# Mutating a helical minibinder against a Nostocales phosphatase-like domain

The site posed a problem of mixed chemistry: nonpolar helical surface lay beside loops bearing charged side chains and exposed backbone. A binder had to cover such a surface without stranding polar groups away from water. The target was the beta-lactamase hydrolase-like protein phosphatase-like domain-containing protein from Nostocales, and the binder was a 70-residue minibinder with two helices. All structures and effects on binding were computed, not measured.

Target sequence: MTDSKKVSDDVSITGQVTPEQLQQAAENGFKSVLNLRSPDETGFLNDEQQRATAAGLEYANVPLKPTEANQELTEVAIKEIENLPKPVLIHCAAGARAGGIALIATAINQNLTYE

Starting binder: SLKKEILMRQATVFTKQLIKFLAWMLTRKNRKELGPGASEEQRERKLRKIRKELKKTYRGAQKYHREMIN

Folding the sequences together gives this model.
Amino acid sequence: MTDSKKVSDDVSITGQVTPEQLQQAAENGFKSVLNLRSPDETGFLNDEQQRATAAGLEYANVPLKPTEANQELTEVAIKEIENLPKPVLIHCAAGARAGGIALIATAINQNLTYE
Amino acid sequence: SLKKEILMRQATVFTKQLIKFLAWMLTRKNRKELGPGASEEQRERKLRKIRKELKKTYRGAQKYHREMIN
């Protein structure tokens, strides 16, 4: 399992988490999990929401395809990052979708702050 | 390996699509901020800032892809 990467004080990214890692995330102070995988993907954990909620984490799922960034779903993912309690752990299968989304959200926040 | 190359190519395509989205968002936001009375120099300064942000975001995303895949 790949270790998480901290993008900012509020946002970390990783690949697919195990139930044990969800529990560890809650214990380490994470407040929420954003899952970017589609339910149709091999390796999608069907009970992840239940396990995240049982660990005390707020959970959201935004199903982004690994080979195509859908603009509408990308906007949904960015809004979920804004709304989820922090720190948020964002994940997909290998971390690439999570990394891209987290960096885009950070860039948008930095530019909004300049207003 | 071939698997890692395929994954890296997929990650790169995904990132380029996100960068196009970011460019669209930042350009639209800056047009609204500047308004119709903005000078050409004010517009050019904002565009340079947008281009710099896009390059930073792309480089950061590609770094994460390499670390996650390798």

Each mutant was built on the best design so far, called the baseline, and compared with it. Mutations always refer to the binder.

## A11R, F21I, L22F and E67D

The first mutant changed Ala11, Phe21 and Leu22 in helix 1 and Glu67 in helix 2. Their contacts were unknown, since the starting binder could not be placed reliably on the target. When these mutations were applied, contact with the target was predicted to weaken. The mutant's placement was also uncertain, leaving no structural explanation, and the start remained the baseline.

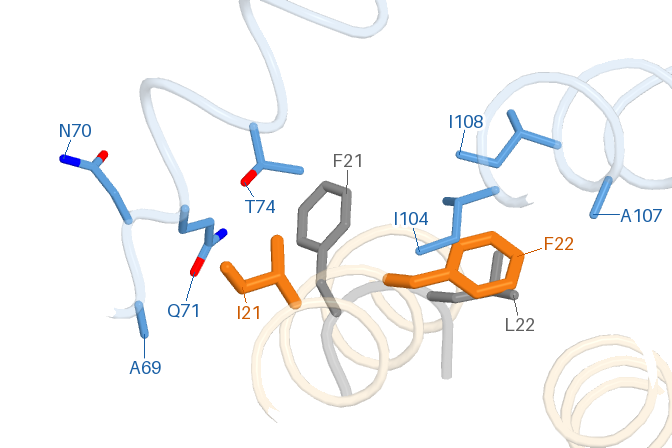
F21I and L22F near target Thr74, Ile104 and Ile108, with old side chains in gray, new ones in orange and target residues in blue. Dashes in these pictures mark polar contacts in a single prediction; the text counts only contacts that most of the models share.

## A11E

Binder Ala11, with no assignable partner, became a negatively charged glutamate. As a result of A11E, predicted affinity was neither appreciably gained nor lost. The binding mode stayed unresolved, and alanine was kept.

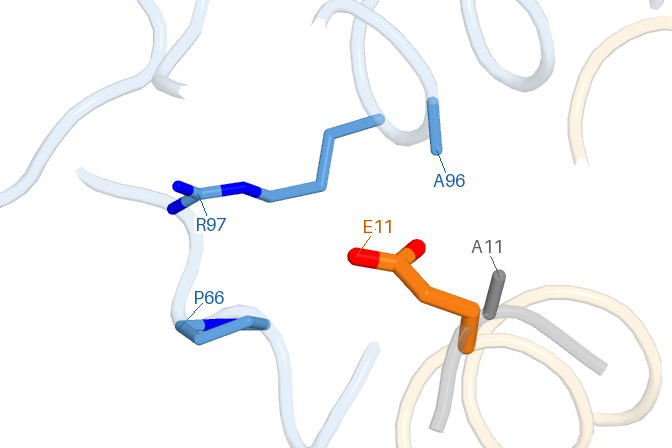
A11E beside target Pro66, Ala96 and Arg97.

## A11S, F14W, Q17H and E67D

This set added a hydroxyl at binder Ala11, enlarged Phe14, gave Gln17 a ring and shortened Glu67, all without known contacts. Following these mutations, the modelled complex was about equally stable. No dependable arrangement emerged, so the tie said little about what each position tolerated. None was carried forward.

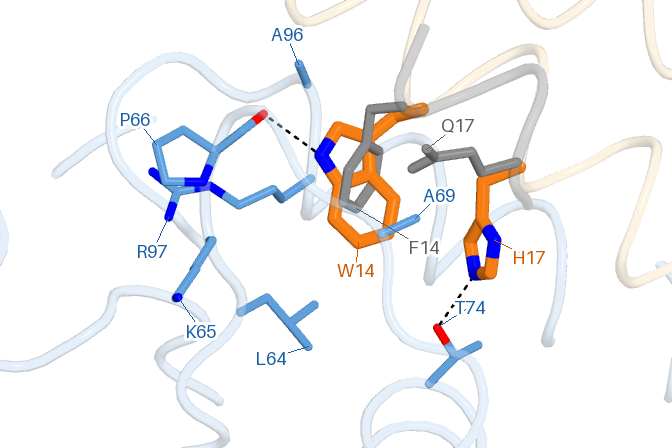
F14W and Q17H near target Leu64, Pro66, Ala69 and Arg97.

## N30M

Polar Asn30 in helix 1, whose contacts were likewise unknown, became a flexible, nonpolar methionine. In the N30M mutant, predicted recognition of the target improved over the baseline. The binder now took a defined position, yet Met30 made no consistent target contact. Methionine favors helices more than asparagine does, so the benefit may have come from steadying helix 1. N30M entered the baseline.

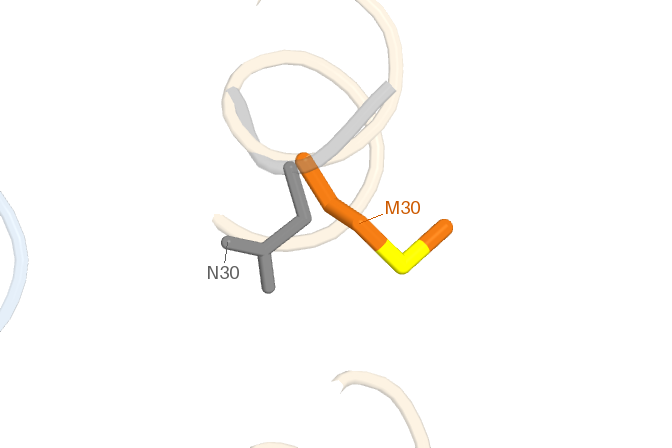
N30M, with no target residue close enough to be drawn.

## Q17H, F21W, K29F and K56Q

Binder Gln17 and Lys29 hydrogen-bonded to the backbone of target Ala69 and Asn111, respectively. Binder Phe21 lay against target Gln71, Thr74, Glu75 and Ile78, while Lys56 grazed target Gln110. When the four mutations were applied, binding was expected to weaken greatly. The binder lost its defined position, and the set was dropped. Disrupted hydrogen bonds or crowding by tryptophan could have contributed, but the effects were inseparable.

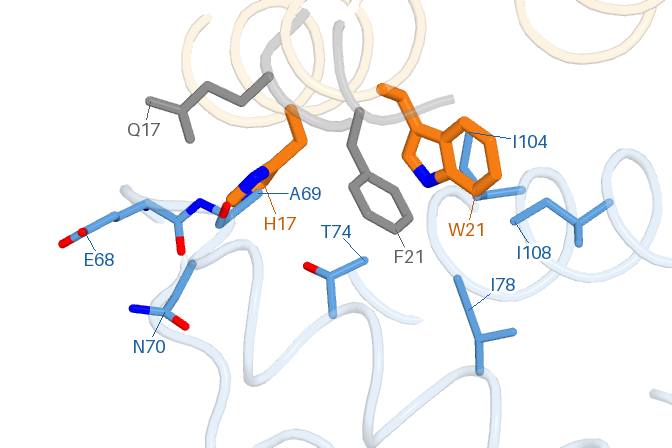
F21W and Q17H, overlaid on the earlier design's pose, near target Ala69, Thr74 and Ile78.

## L26N, E53F, A61I and Y64F

Binder Leu26 touched target Asn111, Glu53 touched target Ala107, and Ala61 just reached target Gly100 and Leu103. Binder Tyr64 rested on target Lys5, Val7, Ile13 and Leu103. As a result of these mutations, much predicted affinity was lost. No reliable placement remained to show which change was responsible, and the baseline stood.

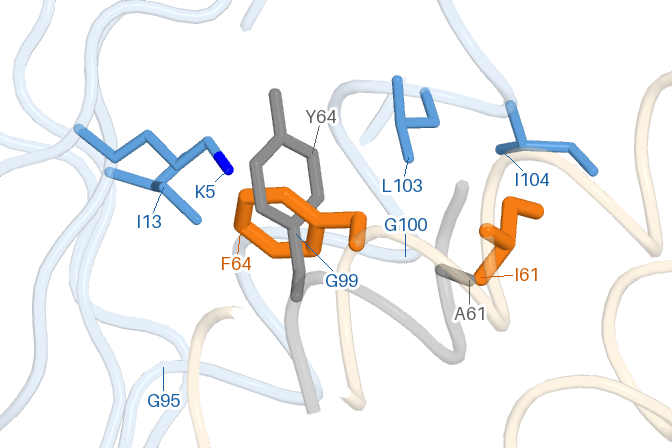
Y64F and A61I near target Lys5, Ile13, Gly100 and Leu103.

## V13Y

Val13 in helix 1, which only brushed target loop residue Thr67, became tyrosine. Following V13Y, the complex was predicted to be less stable. Its geometry became uncertain, perhaps because the large ring was hard to accommodate beside the loop. Valine was retained.

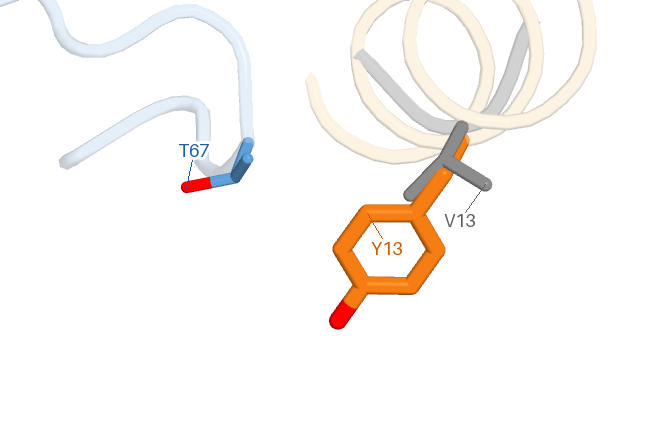
V13Y beside target Thr67.

## L22V, L26D, K56T and H65I

Binder Leu22 covered a nonpolar patch formed by target Ile104, Ala107 and Ile108. Binder Leu26 and His65 met target Asn111 and Ala96, respectively, and Lys56 skimmed target Gln110. In this mutant, predicted recognition was far poorer than in the baseline. The binder could not be positioned with confidence, and the set was discarded. Valine's shorter reach may have mattered, as may the modest helix preferences of valine, aspartate and threonine.

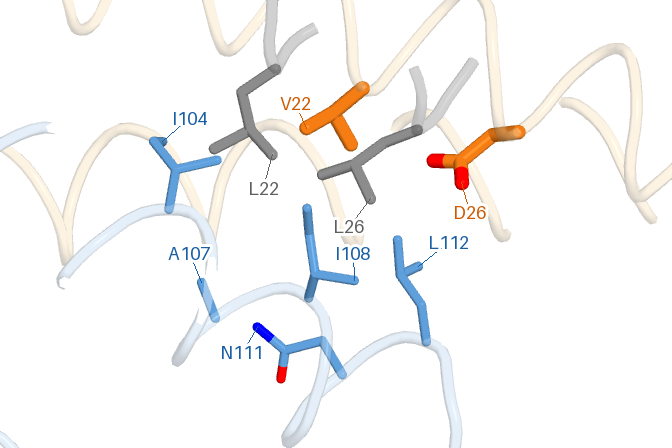
L22V and L26D near target Ile104, Ala107, Ile108 and Asn111.

## M68A

Met68, near the end of helix 2, lay against target Lys5, Thr14, Ala94 and Gly95, and was trimmed to alanine. When M68A was applied, contact with the target was predicted to strengthen greatly.

Ala68 only grazed target Ala94 and Ala96, but distant contacts shifted. Binder Phe21 gained target Ile104 and Met25 gained target Ile108, while Leu18 left target Thr74 and Ile101 and Lys29 lost its bond to the backbone of target Asn111. Methionine may have acted as a wedge whose removal let the helices settle differently. M68A joined N30M in the baseline.

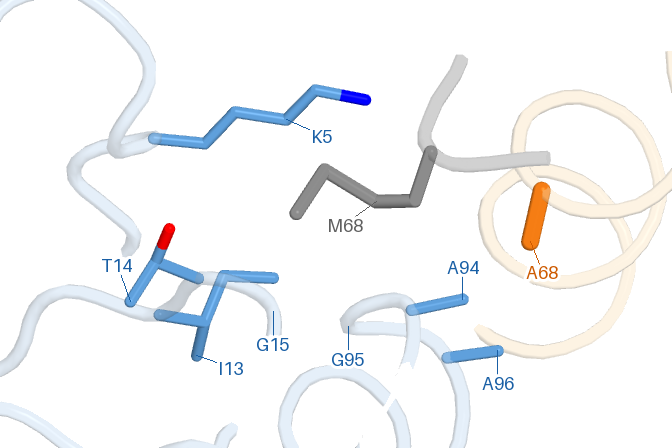
M68A near target Lys5, Thr14, Ala94, Gly95 and Ala96.

## W24R, M25H, K46G and A61I

Binder Met25 rested on target Ile108. The others made only glancing contacts: Trp24 with target Gln71, Lys46 with target Glu115, and Ala61 with target Gly100 and Leu103. As a result of these mutations, predicted affinity was gained, and all four were carried forward.

Ile61 now packed against target Gly100, Leu103 and Ile104. His25 kept target Ile108, while Arg24 and Gly46 lightly touched target Gln71 and Tyr114, respectively. Elsewhere, binder Met30 reached target Tyr114, Phe21 reached target Ile78, and the Gln17 backbone hydrogen-bonded to target Gln71. Isoleucine plausibly filled the space over the target's glycine. However, A61I was never tested alone and had also appeared in a much poorer combination.

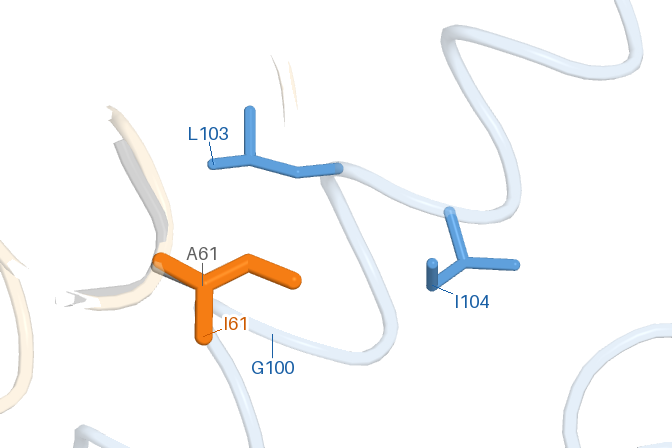
A61I beside target Gly100, Leu103 and Ile104.

## F21L, M30Q, E33R and I50M

Binder Phe21 spanned target Gln71, Thr74, Glu75, Ile78 and Ile104, while binder Met30, Glu33 and Ile50 gathered around target Tyr114. Following these mutations, the modelled complex was far less stable, and none was kept.

Leu21 retained only target Gln71 and Glu75. Gln30 and Met50 had no persistent partners, and Arg33 turned to target Leu112, bonding to its backbone. Binder Phe14 also lost target Leu64 and Pro66. The likely cost was reduced nonpolar packing in several places, which the new hydrogen bond did not offset.

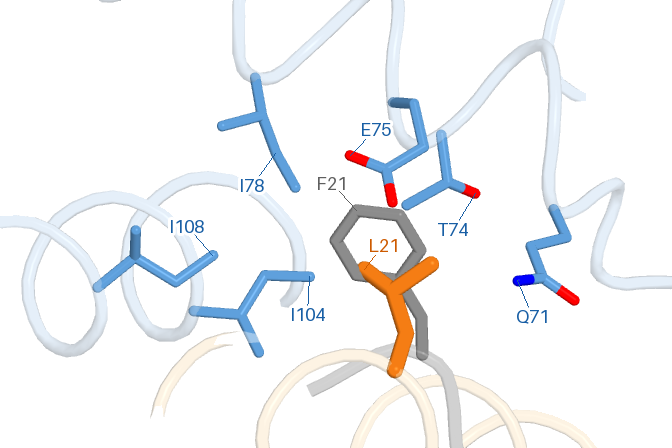
F21L among target Gln71, Thr74, Glu75, Ile78 and Ile104.

## Q42K

Gln42 in helix 2, which lay against target Glu115, became positively charged. In the Q42K mutant, predicted recognition was about equal to that of the baseline. Lys42 formed no lasting contact despite the opposite charge nearby, and binder Leu34 also lost target Glu115. These contacts at the target's chain end probably contributed little. Glutamine stayed.

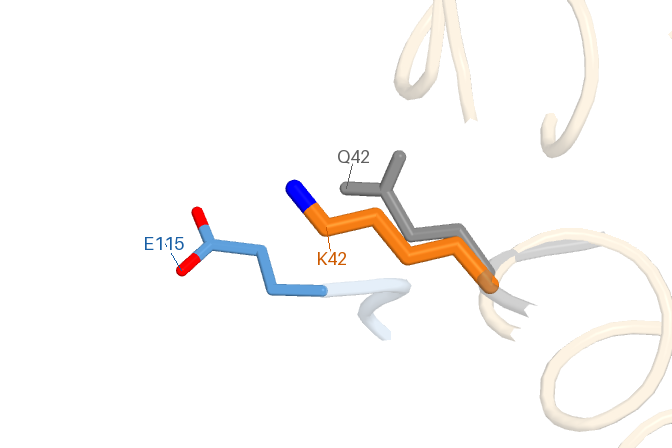
Q42K beside target Glu115.

## K29L, R45K, I50Y and I61V

Binder Lys29 hydrogen-bonded to target Asn111, and Arg45 to the backbone of target Glu115. Binder Ile50 met target Tyr114, and Ile61 covered target Gly100, Leu103 and Ile104. When these mutations were applied, binding was expected to weaken.

Both hydrogen bonds disappeared, as did one from binder Lys49 to the backbone of target Thr113. Tyr50 merely brushed target Asn111, and Val61 fell short of target Ile104. Polar and packing losses may both have counted. The baseline was unchanged.

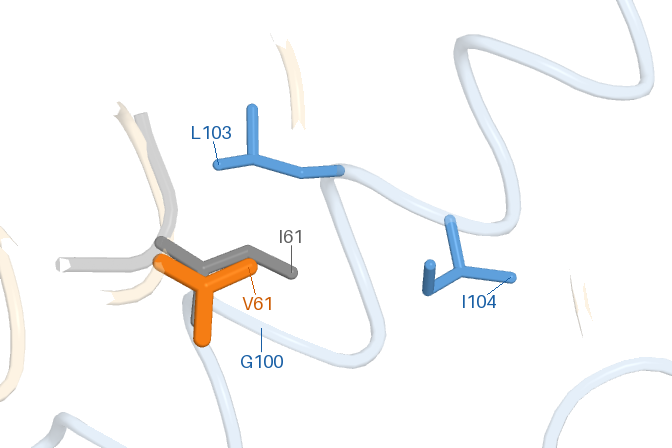
I61V near target Gly100, Leu103 and Ile104.

## Q17S, M30L, Y64F and E67N

Binder Gln17 touched target Glu68 and hydrogen-bonded with target Ala69 and Gln71, while Met30 met target Tyr114. Binder Tyr64 covered target Ile13, Gly99 and Leu103, and Glu67 formed a salt bridge with target Lys5. As a result of these mutations, predicted affinity fell sharply, and the set was rejected.

Ser17 kept the hydrogen bonds but lost target Glu68, and Leu30 still met target Tyr114. Phe64 traded target Leu103 for Lys5, Gly95 and Ala96, while neutral Asn67 scarcely reached target Lys5. The broken salt bridge and shifted ring were plausible causes, though neither was isolated.

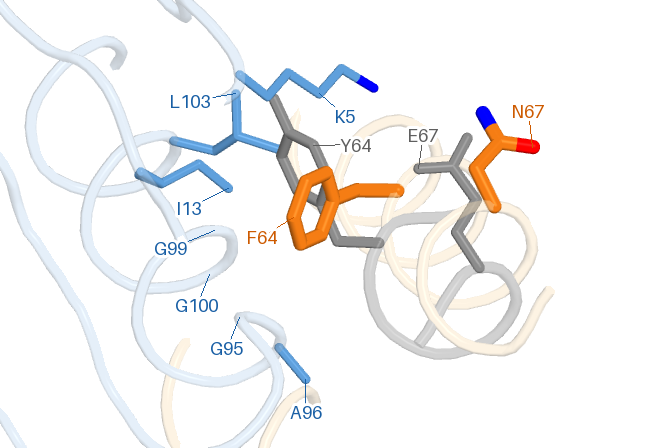
Y64F and E67N near target Lys5, Ile13, Gly95 and Leu103.

## E67Y

Binder Glu67, the salt-bridge partner of target strand residue Lys5, was changed alone to tyrosine. Following E67Y, the complex was predicted to be less stable. Tyr67 lay against the lysine but could not pair with its charge. New packing appeared elsewhere, while the binder's Gln17 backbone lost its bond to target Gln71. The result suggested that charge mattered more than bulk here, and glutamate was kept.

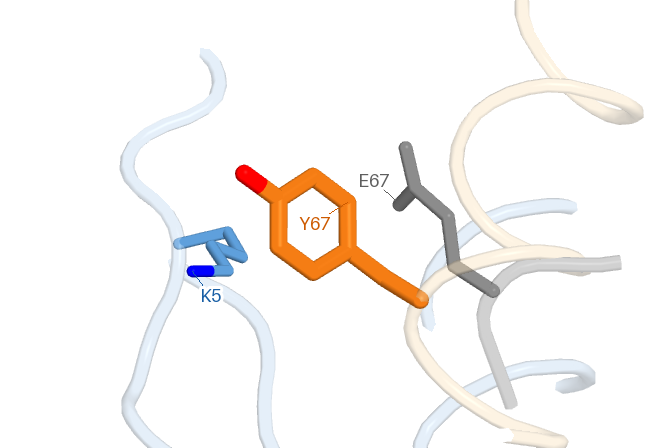
E67Y beside target Lys5.

## L18K

Leu18 in helix 1, which sat against target Ala69, Gly100 and Ile104, became lysine. In the L18K mutant, predicted recognition was poorer than in the baseline. Lys18 kept only target Ile104, and binder Phe14 lost target Leu64, Ala69 and Arg97 while gaining target Thr67. A charge was probably costly on this nonpolar patch and may have displaced the neighboring ring. Leucine was retained.

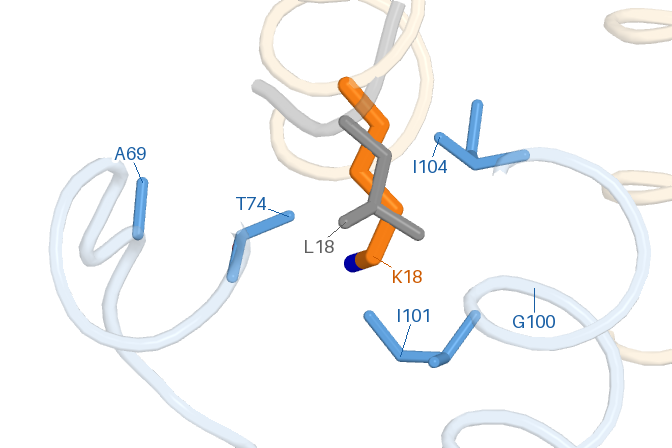
L18K near target Ala69, Gly100 and Ile104.

## The best design and what the target favored

The best design carried W24R, M25H, N30M, K46G, A61I and M68A. It had a confidently modelled interface and was predicted to bind far better than the start.

Final binder: SLKKEILMRQATVFTKQLIKFLARHLTRKMRKELGPGASEEQRERGLRKIRKELKKTYRGIQKYHREAIN

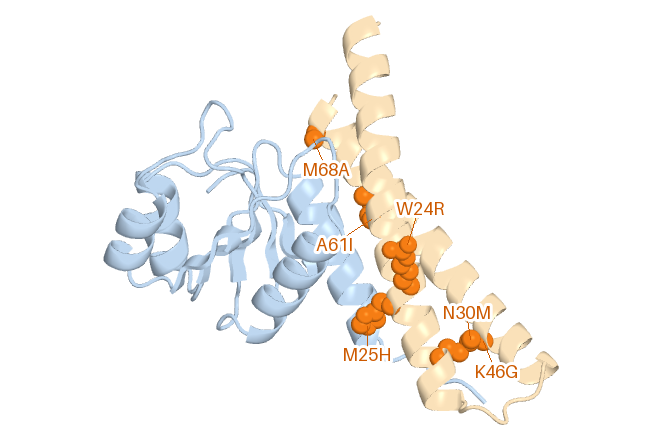
The whole final complex, with the target in pale blue, the binder in pale orange and side chains that differ from the start as orange spheres.

The predictions favored a nonpolar core shared by both binder helices. On helix 1, aromatic Phe14 covered the target loop around Pro66, Phe21 bridged target Ile78 and Ile104, and aliphatic Leu18 and Leu22 flanked target Ile104. On helix 2, Ile61 lay over target Gly100, and Tyr64 reached target Ile13 and Leu103. Binder Met30, Leu34 and Ile50 formed another nonpolar cluster around target Tyr114. Most of these preferences rested on modelled contacts and combined mutations, so their individual weights remained uncertain.

Around that core, the predictions favored an acid at binder position 67 facing target Lys5, with hydrogen bonds supplied by binder Gln17, Lys29, Arg45 and Lys49. Single mutations gave the clearest guidance: small alanine over methionine at 68, and methionine over asparagine at 30. They argued against a bulky ring at 13, a positive charge at 18, and trading the salt bridge at 67 for aromatic packing.